Substitutions in an antibody Fv against a DUF5615 domain-containing protein

The target is a DUF5615 domain-containing protein from Candidatus Portnoybacteria, and the sequence used may represent one domain of it.

Target sequence: MKGFIADENIAPIVIKTLRDKGFDVLGIGENKFYAMNDEEILKLAEKQKRIIITHDKDFGNLIHQFHQKHRGVILLRLRDQSPQNVIRYLIPFLKKFKLKKLEDKLIIIREGVVKIL

The binder is an antibody Fv of 220 residues, with starting sequences: VH: DVQLQESGPSLVKPSQTLSLTCSVTGDSSYAPRLSWIRKFPGNRLEYMGYVGRYYGPLYNPSLKSRISITRDTSKNQYYLDLNSVTTEDTATYYCANRYLTYWGQGTLVTVSA VL: DIVLTQSPATLSVTPGNSVSLSCRASQSVSRLLHWYQQKSHESPRLLIKYASTLESGIPSRFRGRGRGTRFRLSINSVETEDFGMYFCQQSKQFPLTFGGGTKLEIK

Folding the sequences together gives this model.
């Protein structure tokens, strides 16, 4: 696993914090890939061996129901989706679990609960 | 779930700016990428553009210098401004999420002298 | 822009019969083609996403098929609630575009 792709709904400070912790992050918004559809984002993630981080629950449709090829997806389903709350739950999770254990998984993070499918 | 509702004037004079608001309610902890779409008389639908939470906007080139899509994070509201309107901008205007799965009720805007 | 051409423009059907609607794209959209229903005075309602996946809450009599440039929406045993406009929409390339619609009406 090389690192992450941050969907455009991931705050810039979250991306910065991940990079400060040594993670390799490609930001969809930073690269102005606004026109990329979900299939193109999945193909980019597969090619670059990156885990996708997103708030968008509909993104999981391509993973769960279509069996689309992917390298892993982290779906942030927090009640408080502020950047500070994302950092509070995402960073400790990533420190606890090695990237290879997350490979090809759909990971759903809620406050105090993580579900790996 | 997210709920979307358009609001604004129903009548705009030619050459003026058409200004609409989309209010997002329901799951307020999530602020979607928000799109504007319009439906002309005769059932033609046109995707106008979008703005994301942290990035964008991106506009349909057909509207480029006339369109502005913005948001107010504190109010969870999104705004459409279309300047220099003509009668050909008469349409029902909708806001919708990124995947066009949740749509507002739509608001008819008539451009007439 | 990717042009979506729907046919027929109007389709008259007696309830209980089955119908099929066509959408053709000017270039490949892969599976990134979606179908919407719009009844009078309502907003568009997503029926089928990604060519063939039924949206939650949509009756199983609706079925989507296709890939690339040719797509079809089928309705088995049309019910009176199914009459209205149907649009295809592509998400392969910005700007997103819609077909011109097919009106499904009672015969």
């Amino acid at each position: 696993m090389k690192g992450f792709i941050a969907d455009e709904n991931i705050a810039p400070i979250v991306i910065k914090t991940l990079r400060d912790k040594g993670f390799d992050v490609l930001g969809i918004g930073e690269n102005k890939f606004y026109a990329m559809n979900d299939e193109e984002i999945l193909k980019l993630a597969e090619k670059q061996k990156r885990i996708i981080i997103t708030h968008d629950k509909d993104f999981g449709n391509l993973i769960h129901q279509f069996h689309q090829k992917h390298r892993g997806v982290i779906l942030l389903r927090l009640r408080d989706q502020s950047p500070q709350n994302v950092i509070r739950y995402l960073i400790p999770f990533l420190k606890k679990f090695k990237l290879k254990k997350l490979e090809d998984k759909l990971i759903i993070i809620r406050e105090g609960v993580v579900k790996i499918l | 779930d997210v709920q979307l509702q358009e609001s604004g004037p129903s009548l705009v004079k030619p050459s003026q700016t058409l200004s609409l608001t989309c209010s997002v309610t329901g799951d307020s902890s999530y602020a979607p990428r928000l799109s504007w779409i319009r439906k002309f008389p005769g059932n033609r639908l046109e995707y106008m553009g979008y703005v994301g939470r942290y990035y964008g906007p991106l506009y349909n080139p057909s509207l480029k210098s006339r369109i502005s899509i913005t948001r107010d994070t504190s109010k969870n509201q999104y705004y459409l401004d279309l300047n220099s309107v003509t009668t050909e901008d008469t349409a029902t205007y909708y806001c919708a999420n990124r995947y066009l799965t949740y749509w507002g009720q739509g608001t008819l805007v008539t451009v007439s002298a | 822009d990717i042009v979506l051409t729907q046919s027929p423009a109007t389709l008259s059907v007696t309830p209980g019969n089955s119908v099929s609607l066509s959408c053709r794209a000017s270039q490949s959209v892969s599976r990134l083609l979606h179908w919407y229903q719009q009844k009078s005075h309502e907003s568009p309602r997503l029926l089928i996403k990604y060519a063939s996946t039924l949206e939650s809450g949509i009756p199983s009599r609706f079925r989507g098929r296709g890939r690339g440039t040719r797509f079809r929406l089928s309705i088995n045993s049309v019910e009176t609630e199914d009459f209205g406009m149907y649009f295809c929409q592509q998400s392969k390339q910005f700007p997103l575009t819609f077909g011109g619609g097919t009106k499904l009406e009672i015969k």

The site spans several loops and helices of the target. It includes an acidic cluster (D7, E8, D38, E39, D56 and D58), a stretch from N9 to P12, and the aromatic residues Y34, H55 and F66. Binder residues are labelled heavy or light, and all others belong to the target. Numbering is sequential along each chain rather than following an antibody scheme. All structures and outcomes here are computed, and no affinity has been measured.

In the starting model, heavy CDR-H2 lies against Y34 and the N9 to P12 stretch, heavy R33, R98 and Y99 meet the acidic cluster, and the light chain reaches N37, E39 and F66. Each design is made from, and compared with, the best one so far, called the reference. Its substitutions are carried forward only if it becomes the new reference.

Heavy G56S, in CDR-H2, leaves predicted affinity essentially unchanged. Glycine only grazes Y34, and serine does the same, so the added hydroxyl finds no evident partner. Nearby, heavy Y50 gains a hydrogen bond to E8, while heavy R98 loses its salt bridge with D7.

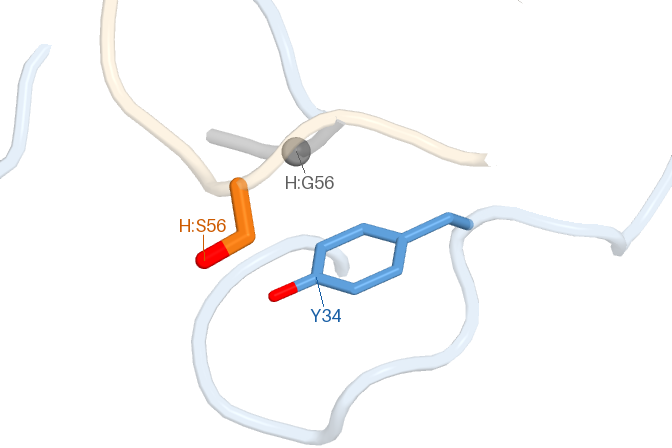
Heavy G56S beside Y34, with the old side chain in gray, the new one in orange and target residues in blue. Each close-up shows one of several predicted models, with close polar atoms joined by dashes; the text counts only contacts that most of the models share.

With heavy Y30K+Y54F, predicted affinity decreases. In CDR-H2, phenylalanine keeps the tyrosine's packing along N9, I10, A11 and P12. In CDR-H1, the tyrosine at heavy 30 rests against H55 and Q81, whereas lysine makes no stable contact. That lost packing is a plausible cause, although the two substitutions are not tested separately.

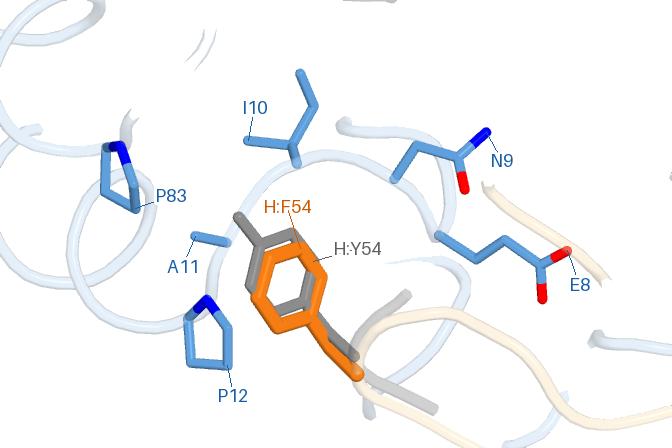
Heavy Y54F with E8, N9, I10, A11, P12 and P83.

Light S30Q, in CDR-L1, has no appreciable effect on predicted affinity. Serine donates a hydrogen bond to E39, while the longer glutamine only brushes that residue. The bond therefore appears to contribute little.

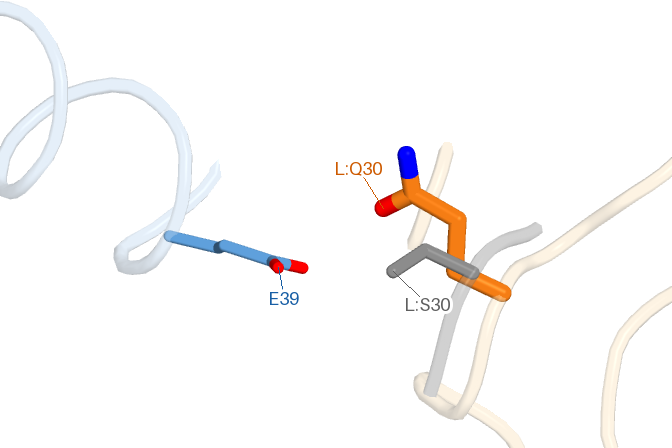
Light S30Q beside E39.

Predicted affinity holds steady with heavy G56I. The branched side chain makes no lasting contact in place of glycine's marginal one with Y34, and heavy Y30 loses its packing on H55. In this reference, neither a small polar group nor a larger nonpolar one adds anything at heavy 56.

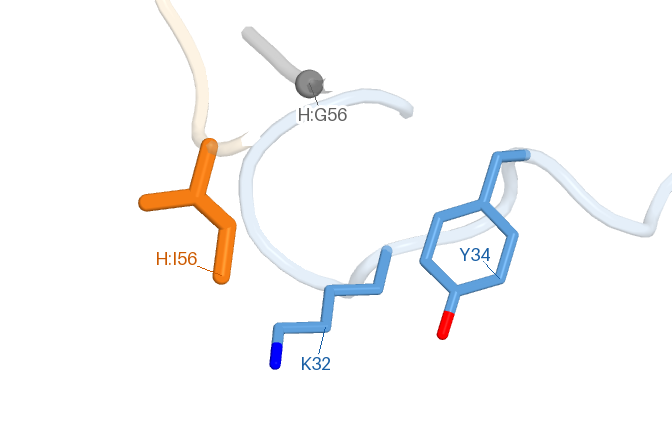
Heavy G56I with K32 and Y34.

Heavy Y54V decreases predicted affinity. The tyrosine covers all four residues from N9 to P12, but valine reaches only A11 and P12. Heavy Y55 also loses contact with E30, and heavy Y30 with H55. A short, branched side chain probably cannot cover this extended surface as a flat ring does.

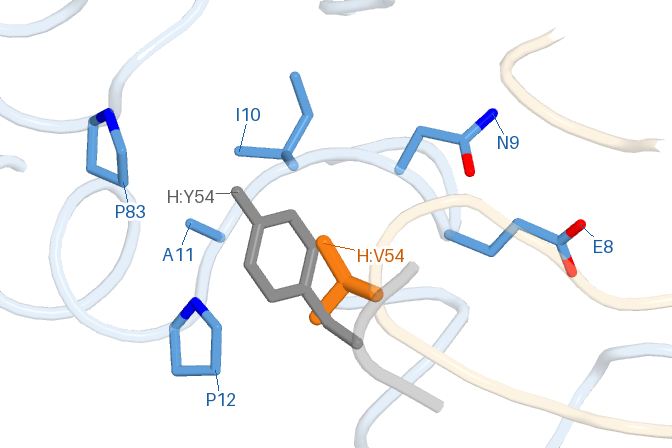
Heavy Y54V with E8, the N9 to P12 stretch and P83.

For heavy Y55R, in CDR-H2, predicted affinity is about the same. Tyrosine lies against E8, G29, E30 and Y34. Arginine retains G29 and Y34 and adds a hydrogen bond to the G29 backbone, but forms no salt bridge with either glutamate. Elsewhere, heavy D27 pairs with R77 and heavy N97 bonds to D58, while heavy Y30 shifts from H55 and Q81 to K57 and heavy Y50 loses its bond to Y34. These gains and losses may cancel.

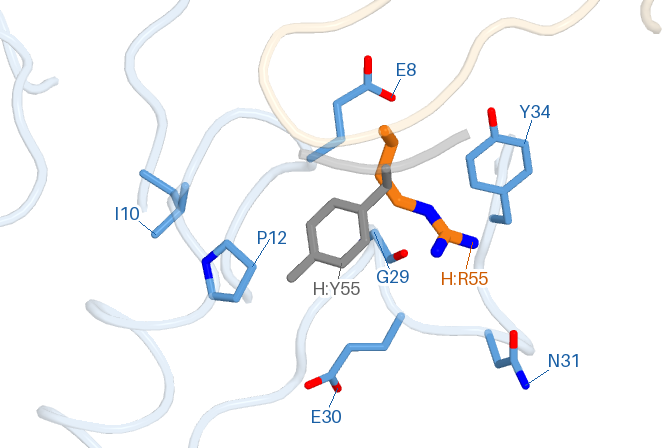
Heavy Y55R with surrounding residues including E8, G29, E30 and Y34.

Heavy S29R+G52L increases predicted affinity, and this design becomes the reference. In CDR-H1, arginine gives up the serine's contact with Q81 and has no stable partner in this model. In CDR-H2, leucine packs against E8 and Y34, where glycine made no steady contact. Heavy G56 gains a backbone hydrogen bond to Y34, heavy Y55 reaches P12, and heavy R98 forms a salt bridge with E8. Filling the space beside the Y34 ring with a nonpolar side chain is the likelier explanation, but neither substitution is tested alone.

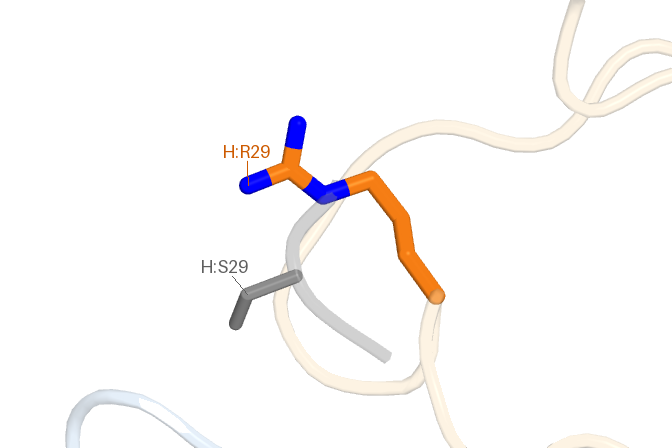
Heavy S29R, with the old binder superimposed on the new pose and no target residue near enough to be drawn.

Predicted affinity increases with heavy Y99H, in CDR-H3, which is carried into the new reference. Tyrosine forms hydrogen bonds to D38 and D56, whereas histidine bonds to D56 and D58. Both pack against the latter pair. Light Y50 also gains packing and a hydrogen bond at D58, while losing contact with L62. The compact imidazole, with two nitrogens able to take part in hydrogen bonds, seems better matched to these aspartates and may leave room for the light chain to approach.

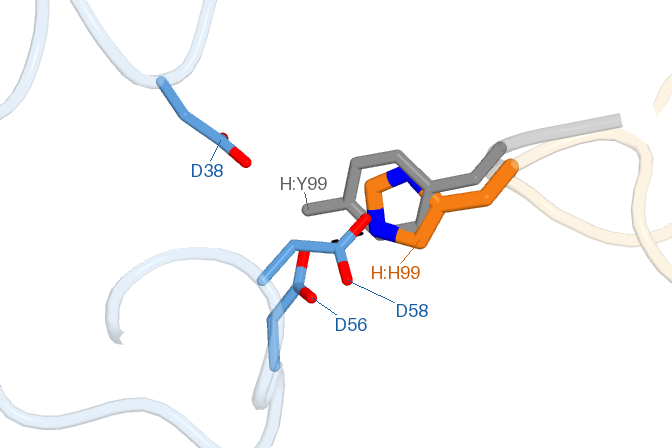
Heavy Y99H with D38, D56 and D58.

Combining heavy G56N+light F94L decreases predicted affinity sharply. In CDR-L3, leucine packs on A35, which phenylalanine hardly reached. At heavy 56, however, the backbone hydrogen bond to Y34 disappears, and heavy Y50 and L58 both lose their packing on that residue. Disruption around Y34 is thus a likely cause. Serine and isoleucine were tolerated at heavy 56, but in a reference that lacked both this bond and heavy L52. Glycine may matter more in the present setting, though a cost from light F94L cannot be excluded.

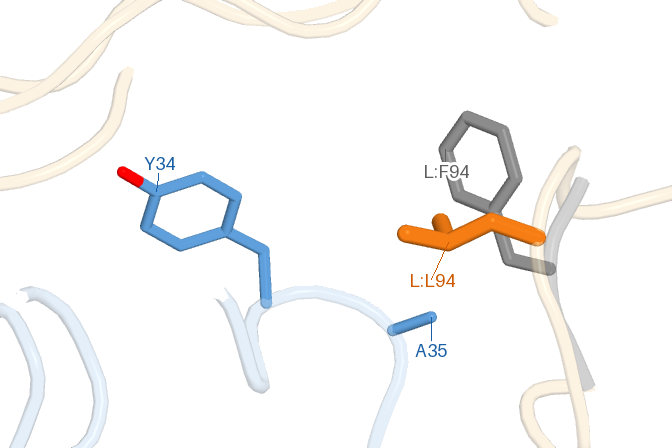
Light F94L with Y34 and A35.

Light Y50K, in CDR-L2, produces a large decrease in predicted affinity. Tyrosine bonds to D58 and packs against D58, N61 and F66, of which lysine keeps only F66. Heavy H99 also loses its packing on D56 and D58, and light S30 its bond to E39. Despite the acidic surroundings, lysine forms no salt bridge. The rigid ring and its hydroxyl appear to support the neighbouring contacts in a way that a flexible, charged chain does not.

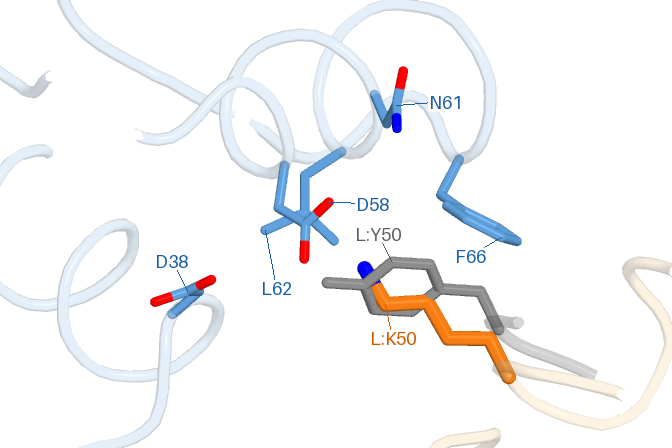
Light Y50K with D38, D58, N61, L62 and F66.

Heavy Y54W makes little difference to predicted affinity. Tryptophan keeps A11 and P12 and exchanges I10 for N9 and P83, while a salt bridge to E39 passes from light K92 to light R31. Together with the valine result, this suggests that the surface needs a broad side chain but gains nothing from one larger than tyrosine.

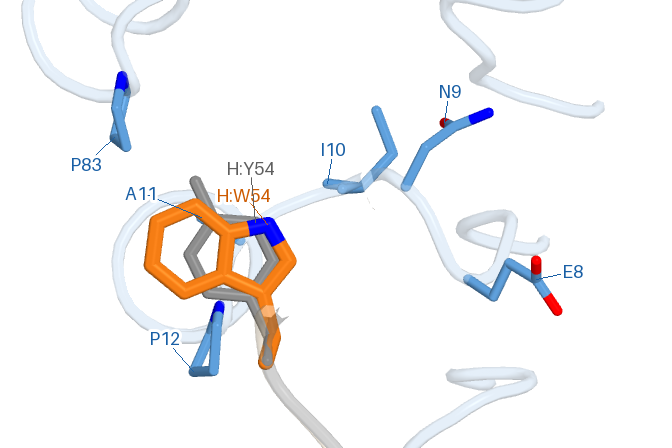
Heavy Y54W with E8, the N9 to P12 stretch and P83.

With light S30G+T53S, predicted affinity stays level. In CDR-L2, serine preserves the threonine's hydrogen bond to Q65, so the methyl group seems dispensable. Glycine removes the bond from light 30 to E39, and light K92 loses its salt bridge there too. As with light S30Q, contacts to E39 appear to carry little weight.

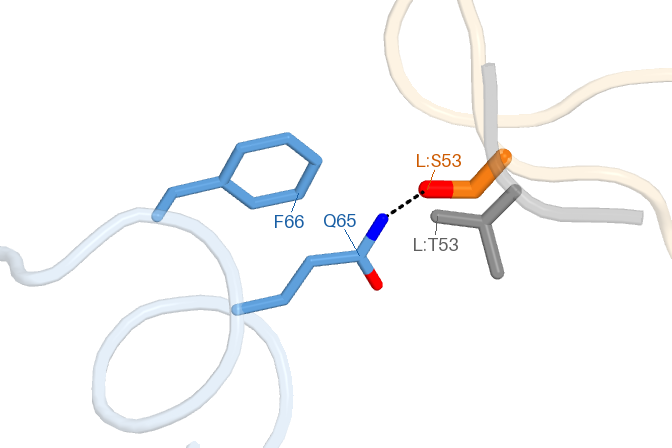
Light T53S with Q65 and F66.

Heavy L58W, in CDR-H2, decreases predicted affinity substantially. Leucine touches both Y34 and A35, but tryptophan touches only Y34. Heavy Y50 and L52 both lose their packing on Y34, and heavy P32 loses N9. The bulky indole probably crowds the side chains around Y34, replacing several well-fitted contacts with one.

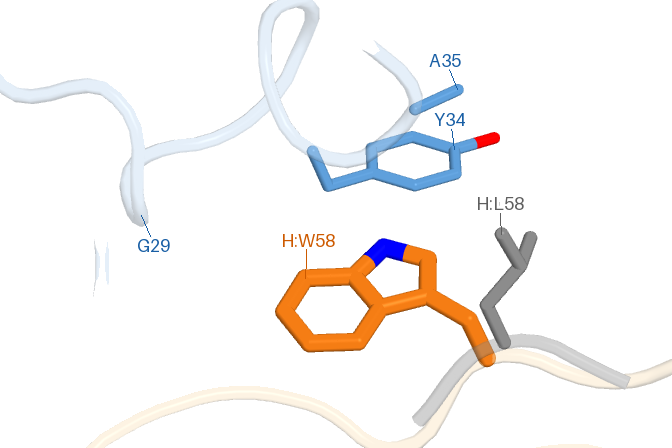
Heavy L58W with G29, Y34 and A35.

Predicted affinity is effectively unchanged by heavy Y55F. Phenylalanine reproduces the tyrosine's packing on P12, G29, E30 and Y34, so the hydroxyl seems unnecessary. Since arginine was also tolerated earlier, the position may simply need enough side chain to reach G29 and Y34.

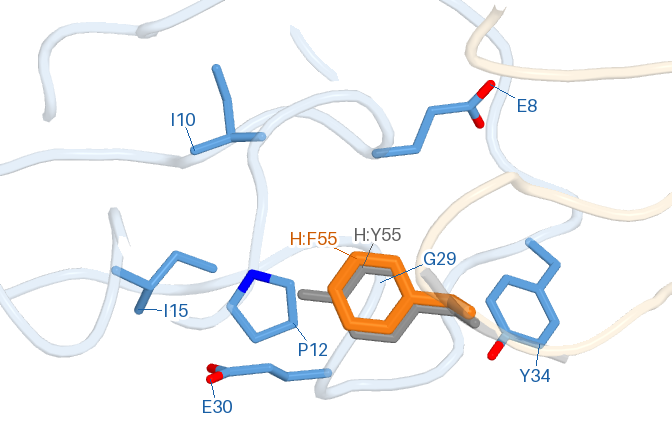
Heavy Y55F with surrounding residues including P12, G29, E30 and Y34.

Heavy P32Y, in CDR-H1, increases predicted affinity and gives a new reference. Proline contacts only N9, whereas tyrosine keeps N9 and extends to H55, with no contact lost elsewhere. The ring probably helps by covering the histidine, which heavy Y30 touched in the starting design but released when heavy S29R+G52L was introduced.

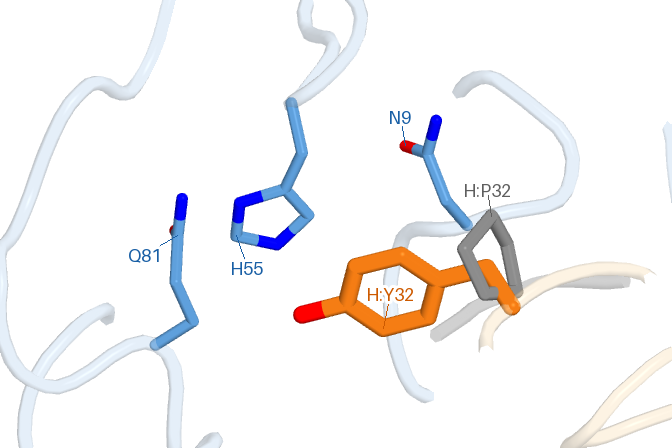
Heavy P32Y with N9, H55 and Q81.

With heavy Y50D+L58F, both in CDR-H2, predicted affinity decreases. Phenylalanine maintains the leucine's contacts with Y34 and A35. Aspartate loses both the tyrosine's packing on Y34 and its hydrogen bond to that residue's backbone. Heavy G56 also loses its bond to Y34, although heavy R33 gains contacts there. Replacing a ring with a short, negative side chain near an acidic surface is the more probable cause, but the pair does not isolate it.

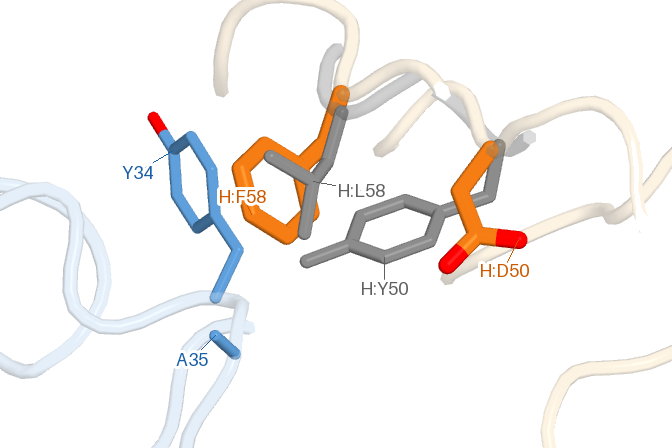
Heavy Y50D+L58F with Y34 and A35.

The best design overall carries heavy S29R+P32Y+G52L+Y99H and the original light chain. Its predicted affinity is much higher than that of the starting design, and its interface is modelled with confidence. Heavy R29 touches Q81 in this model but also lies near the like-charged R77, so its value remains uncertain.

Final sequences: VH: DVQLQESGPSLVKPSQTLSLTCSVTGDSRYAYRLSWIRKFPGNRLEYMGYVLRYYGPLYNPSLKSRISITRDTSKNQYYLDLNSVTTEDTATYYCANRHLTYWGQGTLVTVSA VL: DIVLTQSPATLSVTPGNSVSLSCRASQSVSRLLHWYQQKSHESPRLLIKYASTLESGIPSRFRGRGRGTRFRLSINSVETEDFGMYFCQQSKQFPLTFGGGTKLEIK

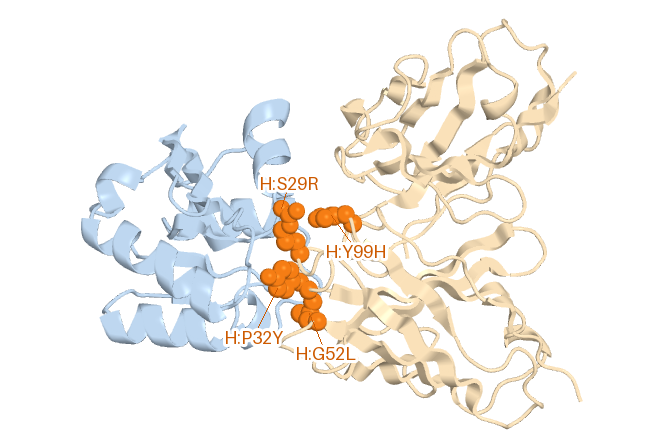
The final complex, with the target in pale blue, the binder in pale orange and side chains that differ from the start as orange spheres.

The predictions favor a binder that fits closely around Y34, using tyrosine at heavy 50, leucines at heavy 52 and 58, and the backbone of heavy G56. They favor aromatic rings at heavy 54, over the N9 to P12 stretch, and at heavy 32, against N9 and H55. At the acidic cluster, the preferred arrangement has heavy H99 bonding to D56 and D58, and light Y50 spanning D58 and F66. Heavy R33 and R98 supply salt bridges, though neither is varied here. Heavy 55, light 30 and light 53 tolerate the replacements tried.

The predictions argue against tryptophan at heavy 58, a short side chain at heavy 54 and lysine at light 50. Less certainly, because they occur only in pairs, they also disfavor heavy Y30K, Y50D and G56N. On this acidic site, an added positive charge is no substitute in the models for a well-placed ring.